Mutational analysis of a minibinder designed against an actinomycete hydrogenase maturation protease

The target is a hydrogenase maturation protease from Actinomycetes, possibly represented here by a single domain. Its binding site comprises an exposed β-strand, the loop leading into it, part of a neighbouring strand and one face of an adjacent helix. The binder is a 67-residue miniprotein. All structures and outcomes below come from computational prediction rather than laboratory measurement.

Target sequence: MKVLIAGLGNVFCTDDAFGVSVIEVLARRSWPDGVEVRDFGIRGIHLAYQLLEPYQLVVLVDVVQRGEVPGTVYVMEAEPGAVPEDEVAMDAHDLGPDAVLALVPRLGGTLGRVVVVGCEPAELGAGIGLTPAVQGAVETAARLVTDLVVAERVSP

Starting binder sequence: MTLSEAYEKVREEIRKYKNGEIGKDSPAYQKALKLMKLLGIDPETGVLVVRSEHYDYQLEQLEKEQQ

The predicted pose of the binder on its target:
């Protein structure tokens, strides 16, 4: 079955580079046929168009603010209909994960299962390089993503 | 069993409970509740919360529970 592992984030905004950084780690590994590892950066519209393909599982890797200690990693199910339609702009510069997922049905696509692997940021201001707390979480997130994909592919 | 695999099991049993496929007293559901507490999965959201310094400890506790 087809699986997409997609990283999001702006590498010029400190910890907002988390998703891209995890994708760099994962892209160095060998993956079975049907598993795609892609760096989308800030190109949320491109991700929305990619999601018109019929993936069984999509894993989005991005920063997530939930109020935990910076560097905390989350695994959560995404609900594609959570963003109100009036908040989705077709010509927006940057679409967050929620807006991307809301856009896919409007483009005629059907989403399968979507999982977000997120990290609590320490800093999102302009800058290059992850803070130590978030840098320390990159390997943990990569392990969780890898194990999620393995679990999905062997599930009866 | 990995933390991700345990997350999957909890998610599936909670889904079954919410859909009415199993009841509150189901052994499978009760087992999932214990696993949820062990892993620190948020009961309201189903979100797995992992601190990297606790990763190996959480994995060790999970392995003991499965024996």

In the starting model, a short binder strand (residues 48–50) pairs with the target strand through backbone hydrogen bonds to Val73 and Val75. The binder's first helix lies over target Val75, Glu77, Arg113 and Leu148, while its third helix meets Thr140, Arg143 and Leu144. At the margins, binder Asp42 and Asp56 form salt bridges with target Arg66 and Arg143, respectively. All mutations are in the binder. Each candidate is built from and ranked against the current lead, initially the starting design.

1. The first candidate is Arg11→Gln/Leu48→Met/Arg51→Met. Arg11 forms a salt bridge with target Glu77 and lies against the like-charged Arg113, Leu48 pairs with Val75, and Arg51 rests on Val69. The candidate ranks lower and is set aside. Gln11 still touches Glu77 but cannot form the salt bridge, Met48 preserves the strand pairing, and Met51 only grazes target Glu68 and Thr72. Losing the charge pair or the Val69 contact may explain the decline.

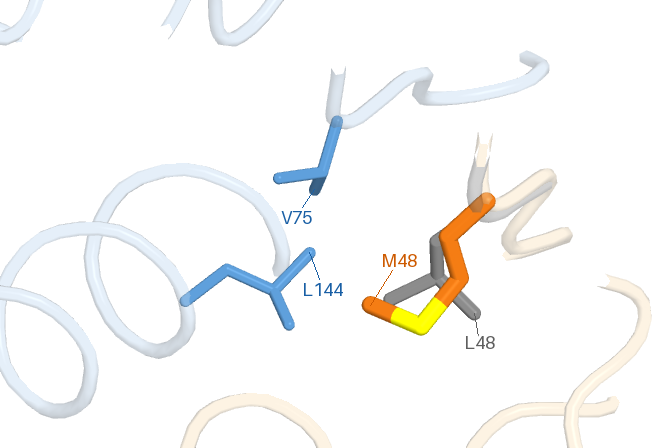
Leu48→Met beside target Val75 and Leu144, with the old side chain in gray, the new one in orange and target residues in blue. Dashes in these pictures mark polar contacts in a single prediction; the text counts only contacts that most of the models share.

2. Arg11→Lys/Tyr55→Gln alters the partner of target Glu77 and the aromatic ring that covers Thr140, Arg143 and Leu144. This combination ranks far lower, and the model cannot place the binder reliably. Lysine keeps the positive charge with a shorter reach, whereas glutamine gives up a broad ring surface. Uncovering the target helix is a plausible cause, though the two effects cannot be separated.

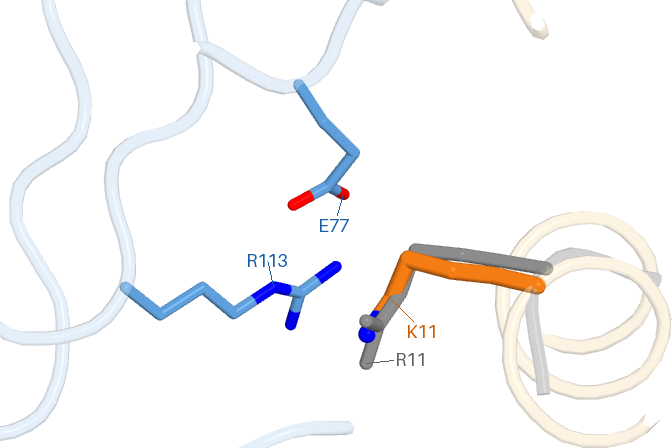
Arg11→Lys with target Glu77 and Arg113.

3. In Glu8→Ala/Leu48→Val, both side chains become smaller. Glu8 forms a salt bridge with target Arg113, touches Leu148 and sits near the like-charged Glu152, while Leu48 lies against Val75. The result ranks far below the current lead, with no dependable binding geometry. Trimming both residues may leave the hydrophobic surface around target Val75 and Leu148 poorly covered, in addition to removing the salt bridge.

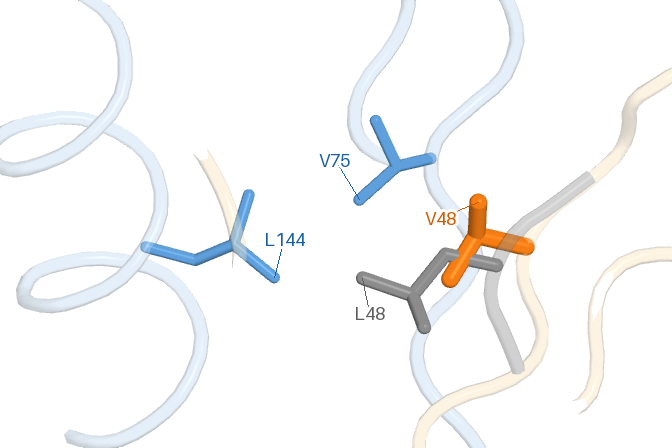
Leu48→Val with target Val75 and Leu144.

4. The next candidate is Tyr7→Trp/Leu48→Met. Tyr7 contacts target Val75 and Leu148 and hydrogen-bonds to both the side chain and backbone of Glu77, and Leu48 pairs with Val75. It ranks higher, and both mutations enter the current lead. Trp7 gives up the hydrogen bonds but spreads across target Val75, Met76, Glu77, Val115 and Leu148, while Met48 retains leucine's contacts. Elsewhere, binder Ser52 gains a hydrogen bond to the Gly136 backbone, and Arg11 packs less closely against Glu77 and Arg113. The larger indole probably fills this mostly nonpolar patch better, although it is not tested apart from Met48.

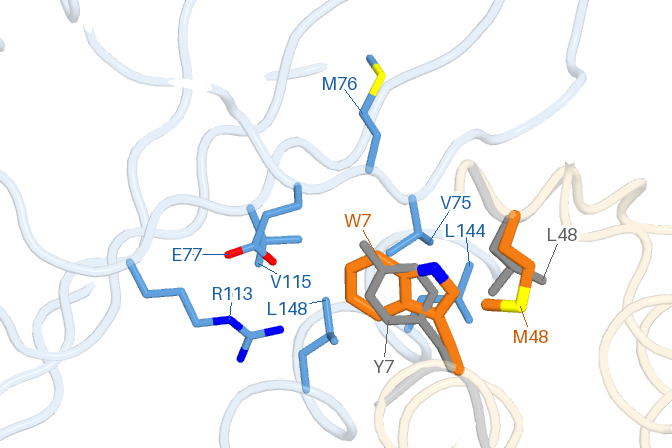
Tyr7→Trp/Leu48→Met with target Val75, Met76, Glu77, Val115 and Leu148 among the surrounding residues.

5. Thr2→Ser/Ser4→Ala modifies the binder's N-terminus. Thr2 touches target Asp147, and Ser4 contacts Asp147 and Leu148 while hydrogen-bonding to the Leu144 backbone. The pair ranks higher and is carried forward. Both new residues keep the packing contacts, the hydrogen bond disappears, and binder Arg11 again lies against Glu77. Alanine favors helix formation and may suit the leucine-rich surface better than a hydroxyl group does, but Ser2 could also contribute.

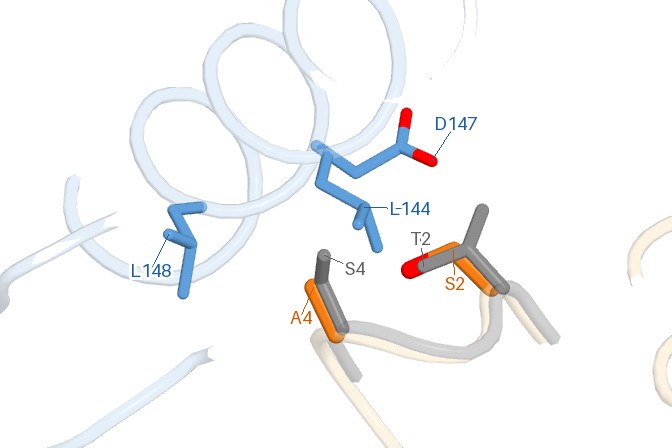
Thr2→Ser/Ser4→Ala with target Leu144, Asp147 and Leu148.

6. Glu5→Ala/Arg51→Asn/Ser52→Val replaces residues that touch target Ala151 and Val69 and, in the case of Ser52, hydrogen-bond to Thr140 and the Gly136 backbone. The ranking is lower, so the current lead stands. Ala5 scarcely reaches Ala151, Asn51 has no stable partner, and Val52 trades the hydrogen bonds for packing against Ala137 and Thr140. Binder Val50 also shifts from Leu144 toward Val73. These small losses may add up, and β-branched valine may fit poorly at the start of the third helix.

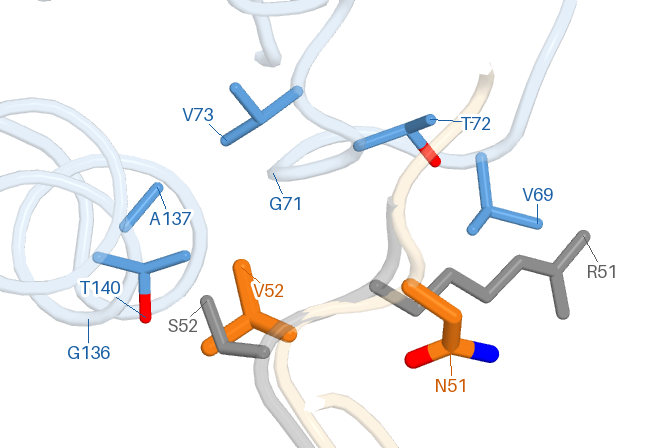
Arg51→Asn/Ser52→Val with target Val69, Gly136, Ala137 and Thr140 among the nearby residues.

7. Val49→Ser/Val50→Leu/Tyr55→Pro involves the binder strand and third helix. Val49 contacts target Glu68 and Tyr74, Val50 pairs with Val73 and touches Leu144, and Tyr55 spans Thr140, Arg143 and Leu144. This candidate ranks far lower. Leu50 keeps valine's contacts, but Ser49 reaches only Tyr74 and Pro55 only Thr140. Binder Ser52 loses its hydrogen bonds, and Glu5 leaves Ala151. Proline probably distorts the helix as well as removing the ring, in keeping with the decline when Tyr55 is replaced in candidate 2.

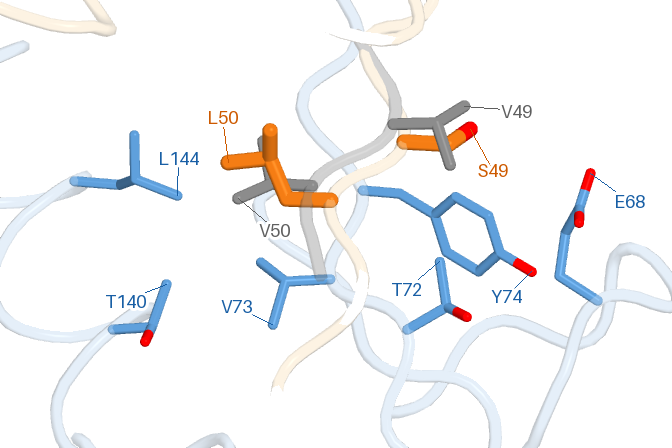
Val49→Ser/Val50→Leu with target Glu68, Val73, Tyr74 and Leu144 among the nearby residues.

8. Val50→Glu/Arg51→Glu places acidic residues at the positions touching target Leu144 and Val69. It ranks far beneath the current lead, and the predicted placement becomes uncertain. Glu50 would presumably bury a charge against a leucine, and Glu51 may be repelled by target Glu68.

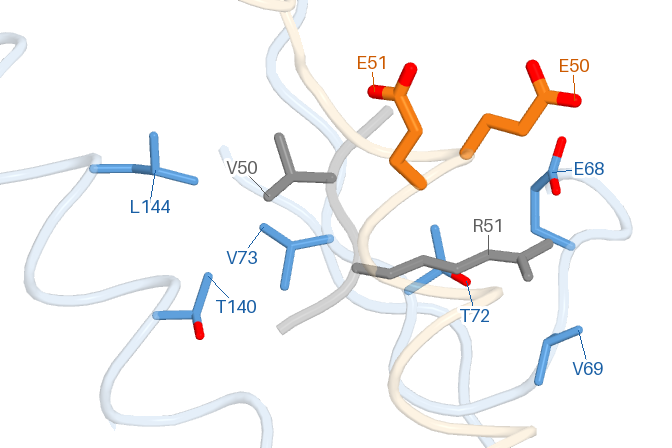
Val50→Glu/Arg51→Glu laid onto the earlier design's pose, with target Glu68, Val69, Val73 and Leu144 among the residues drawn.

9. Ala4→Ser/Leu59→Tyr restores serine beside target Asp147 and Leu148 and enlarges a third-helix residue that only brushes Arg143. A much lower ranking results. Ser4 regains its hydrogen bond to the Leu144 backbone, and Tyr59 makes no persistent target contact. The direction agrees with candidate 5 in favoring alanine, but the contacts do not explain the size of the drop, and Tyr59 may disturb the binder itself.

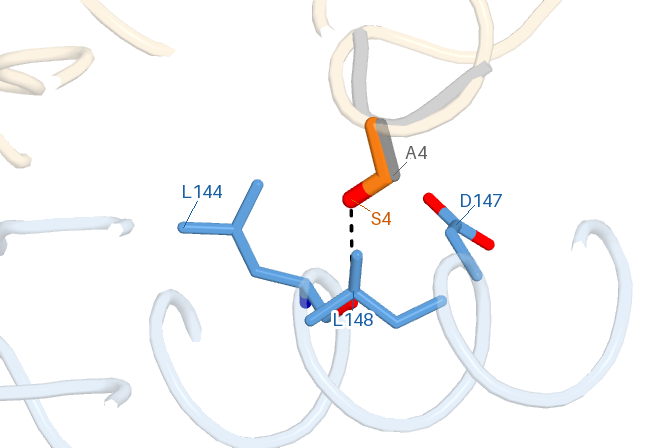
Ala4→Ser with target Leu144, Asp147 and Leu148.

10. Glu8→Asp/Arg51→Glu/Ser52→Gly changes the salt-bridge partner of target Arg113, the residue on Val69, and the serine bonded to Gly136 and Thr140. The candidate ranks far lower. Asp8 maintains the salt bridge, Glu51 has no consistent target contact, and the Gly52 backbone hydrogen-bonds to Gly71 and Thr140. Binder Glu53 now touches Gly136, and Tyr55 bonds to Asp147. These gains may be outweighed by the lost Val69 contact and by the tendency of glycine and aspartate to destabilize helices.

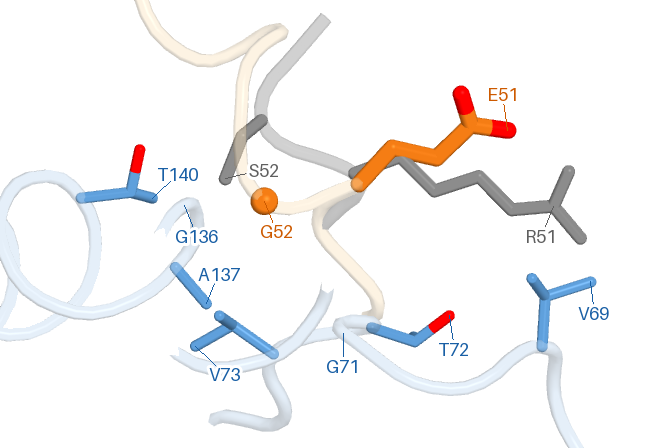
Arg51→Glu/Ser52→Gly with target Val69, Gly71, Gly136 and Thr140 among the nearby residues.

11. In Glu5→Gly/Val50→Trp, the original residues are a helix position touching target Ala151 and a strand position that pairs with Val73 and touches Leu144. The variant falls far lower in rank and yields no trustworthy complex. Tryptophan is probably too bulky for the space between the target's strand and helix, and glycine may loosen the binder's first helix.

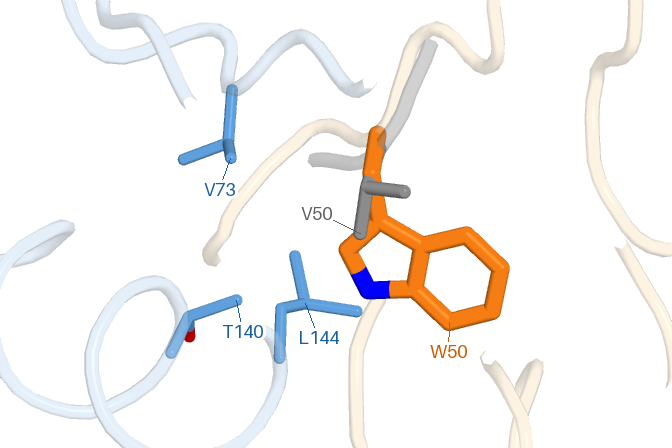
Val50→Trp with target Val73, Thr140 and Leu144.

12. Arg51→Tyr/Ser52→Asp again replaces the residue on target Val69 and the serine bonded to Gly136 and Thr140. It ranks far lower. Tyr51 hydrogen-bonds to Glu68 and contacts Val69 and Thr72, while Asp52 keeps only the bond to Thr140. The contacts alone hardly account for so large a decline. Partly burying the aspartate may be costly, as may losing a positive charge near target Glu68.

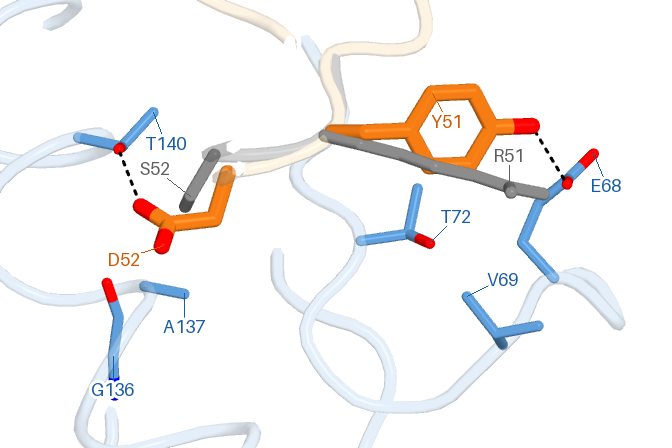
Arg51→Tyr/Ser52→Asp with target Glu68, Val69, Thr72, Gly136, Ala137 and Thr140.

13. Glu8→Leu/Val50→Leu replaces the glutamate lying near target Glu152 and bridging to Arg113, together with the valine that pairs with Val73 and touches Leu144. This candidate ranks higher and becomes the current lead. Leu8 lies against Arg113 and Leu148, and Leu50 preserves the strand pairing and Leu144 contact. Binder Tyr55 gains a hydrogen bond to Asp147, while Arg11 loses its packing against Glu77. Nonpolar coverage and relief of charge repulsion probably outweigh the lost salt bridge; the alanine in candidate 3 would offer little such coverage. The outcome also suggests that Leu50 is not the main liability in candidate 7.

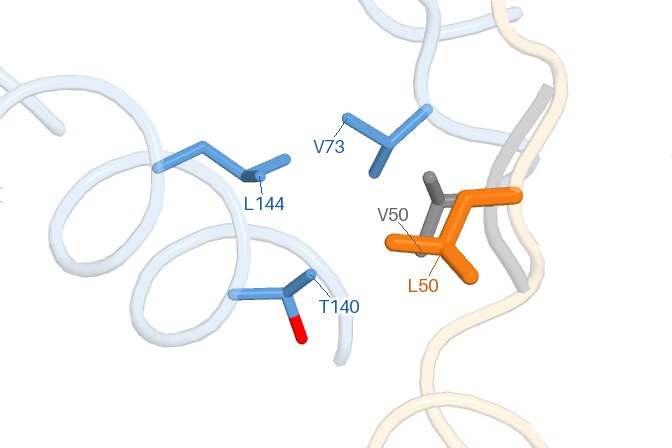
Val50→Leu with target Val73, Thr140 and Leu144.

14. Val47→Leu/Ser52→Thr alters a loop residue resting on target Arg66, Tyr74 and Met76, and the serine that now touches and hydrogen-bonds to Thr140. The current lead is retained, as the pair ranks lower. Leu47 has the same partners as valine, but Thr52 makes only glancing contacts. The binder's Asp42 salt bridge to Arg66 and Tyr55 hydrogen bond to Asp147 are also lost. As with valine in candidate 6, β-branching at position 52 may be unfavorable.

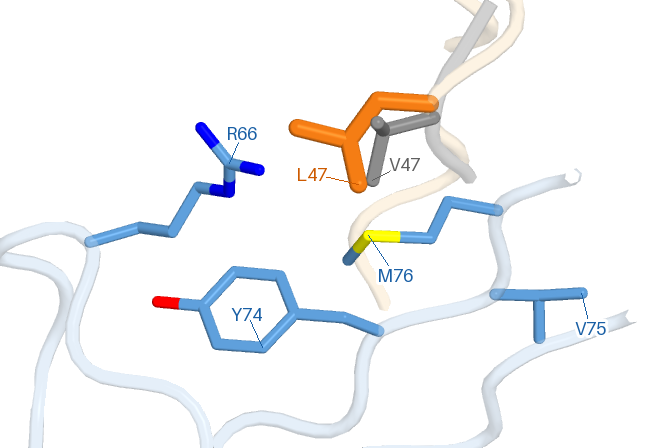
Val47→Leu with target Arg66, Tyr74, Val75 and Met76.

15. Val47→Ile/Val49→Glu changes the valine on target Arg66, Tyr74 and Met76 and the one on Glu68 and Tyr74. The ranking is essentially unchanged, and neither mutation is adopted. Both residues keep their packing partners. Glu49 forms a salt bridge with Arg66, but binder Asp42 loses its own, and the new charge sits near target Glu68. The gain and the costs appear to cancel.

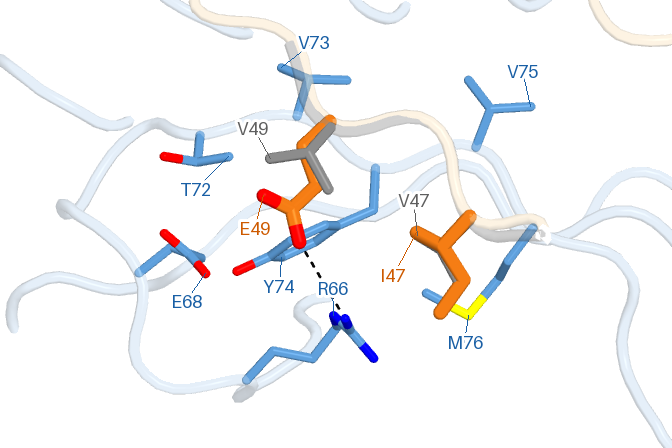
Val47→Ile/Val49→Glu with target Arg66, Glu68, Tyr74 and Met76 among the nearby residues.

16. Asn19→Arg/Gly40→Asn/Ser52→Pro combines two positions lacking stable target contacts with the serine bonded to target Thr140. It ranks higher, and all three mutations pass into the current lead. Arg19 and Asn40 remain off the interface, while Pro52 nestles against Gly71 and Ala137. Proline is well suited to the start of a helix and may fix the local backbone, unlike the other replacements tried here. Indirect effects from the other two mutations cannot be excluded.

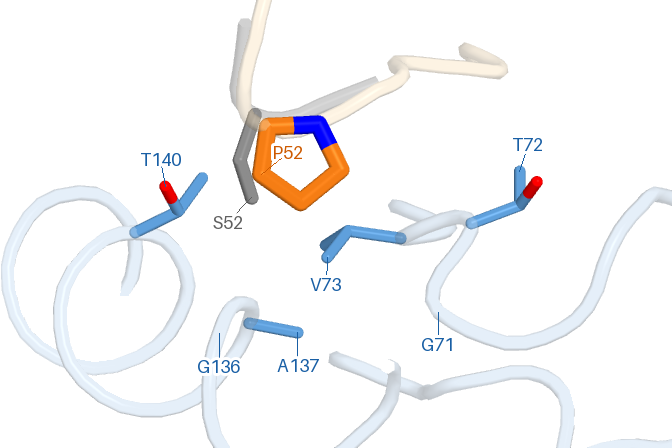
Ser52→Pro with target Gly71, Ala137 and Thr140 among the nearby residues.

17. Ile14→Leu/Leu35→Ile exchanges isomeric side chains in the first and second helices, neither in steady contact with the target. The candidate ranks about level with the current lead and is not taken forward. The new residues also stay away from the target, as expected for conservative changes within the binder, although the Asp42 salt bridge to target Arg66 is lost.

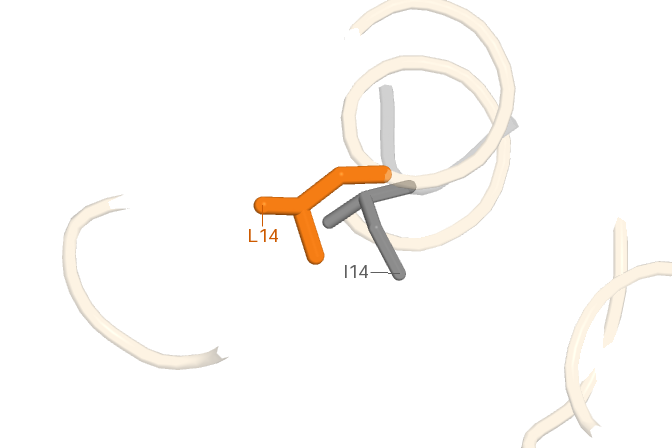
Ile14→Leu, with no target residue close enough to be drawn.

The best design overall is candidate 16, which carries Thr2→Ser/Ser4→Ala/Tyr7→Trp/Glu8→Leu/Asn19→Arg/Gly40→Asn/Leu48→Met/Val50→Leu/Ser52→Pro. It ranks far higher than the starting design, and its interface is predicted with confidence.

Final binder sequence: MSLAEAWLKVREEIRKYKRGEIGKDSPAYQKALKLMKLLNIDPETGVMVLRPEHYDYQLEQLEKEQQ

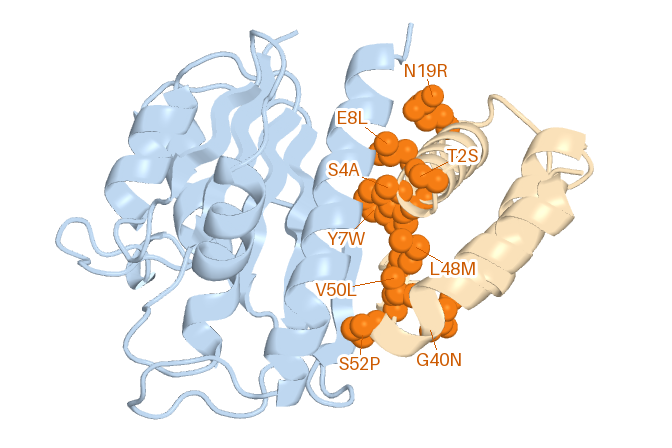
The final complex, with the target in pale blue, the binder in pale orange and side chains that differ from the start as orange spheres.

The predictions favor a binder that pairs its strand with target Val73 and Val75 and covers the adjoining surface with nonpolar side chains. In the first helix, this means a small residue at position 4, a large aromatic at 7 and a leucine-sized residue at 8, all converging on target Leu148. The strand accommodates methionine at 48 and a medium aliphatic residue at 50, while 47 and 49 appear more tolerant. The third helix is best served by proline at 52 and tyrosine at 55, the latter spanning target Thr140, Arg143 and Leu144. Around this core, the final model pairs binder Arg11 and Arg15 with target Glu77, Asp42 with Arg66, and Asp56 with Arg143.

Because mutations are tested in combination, the cautions are inferences. The predictions disfavor charge or great bulk at 50, β-branched residues, glycine or aspartate at 52, shrinking 8 and 48 together, and replacing Arg11, Arg51 or Tyr55. At this site, added hydrogen bonds or salt bridges do not by themselves improve predicted binding, whereas well-fitted nonpolar packing often accompanies a gain.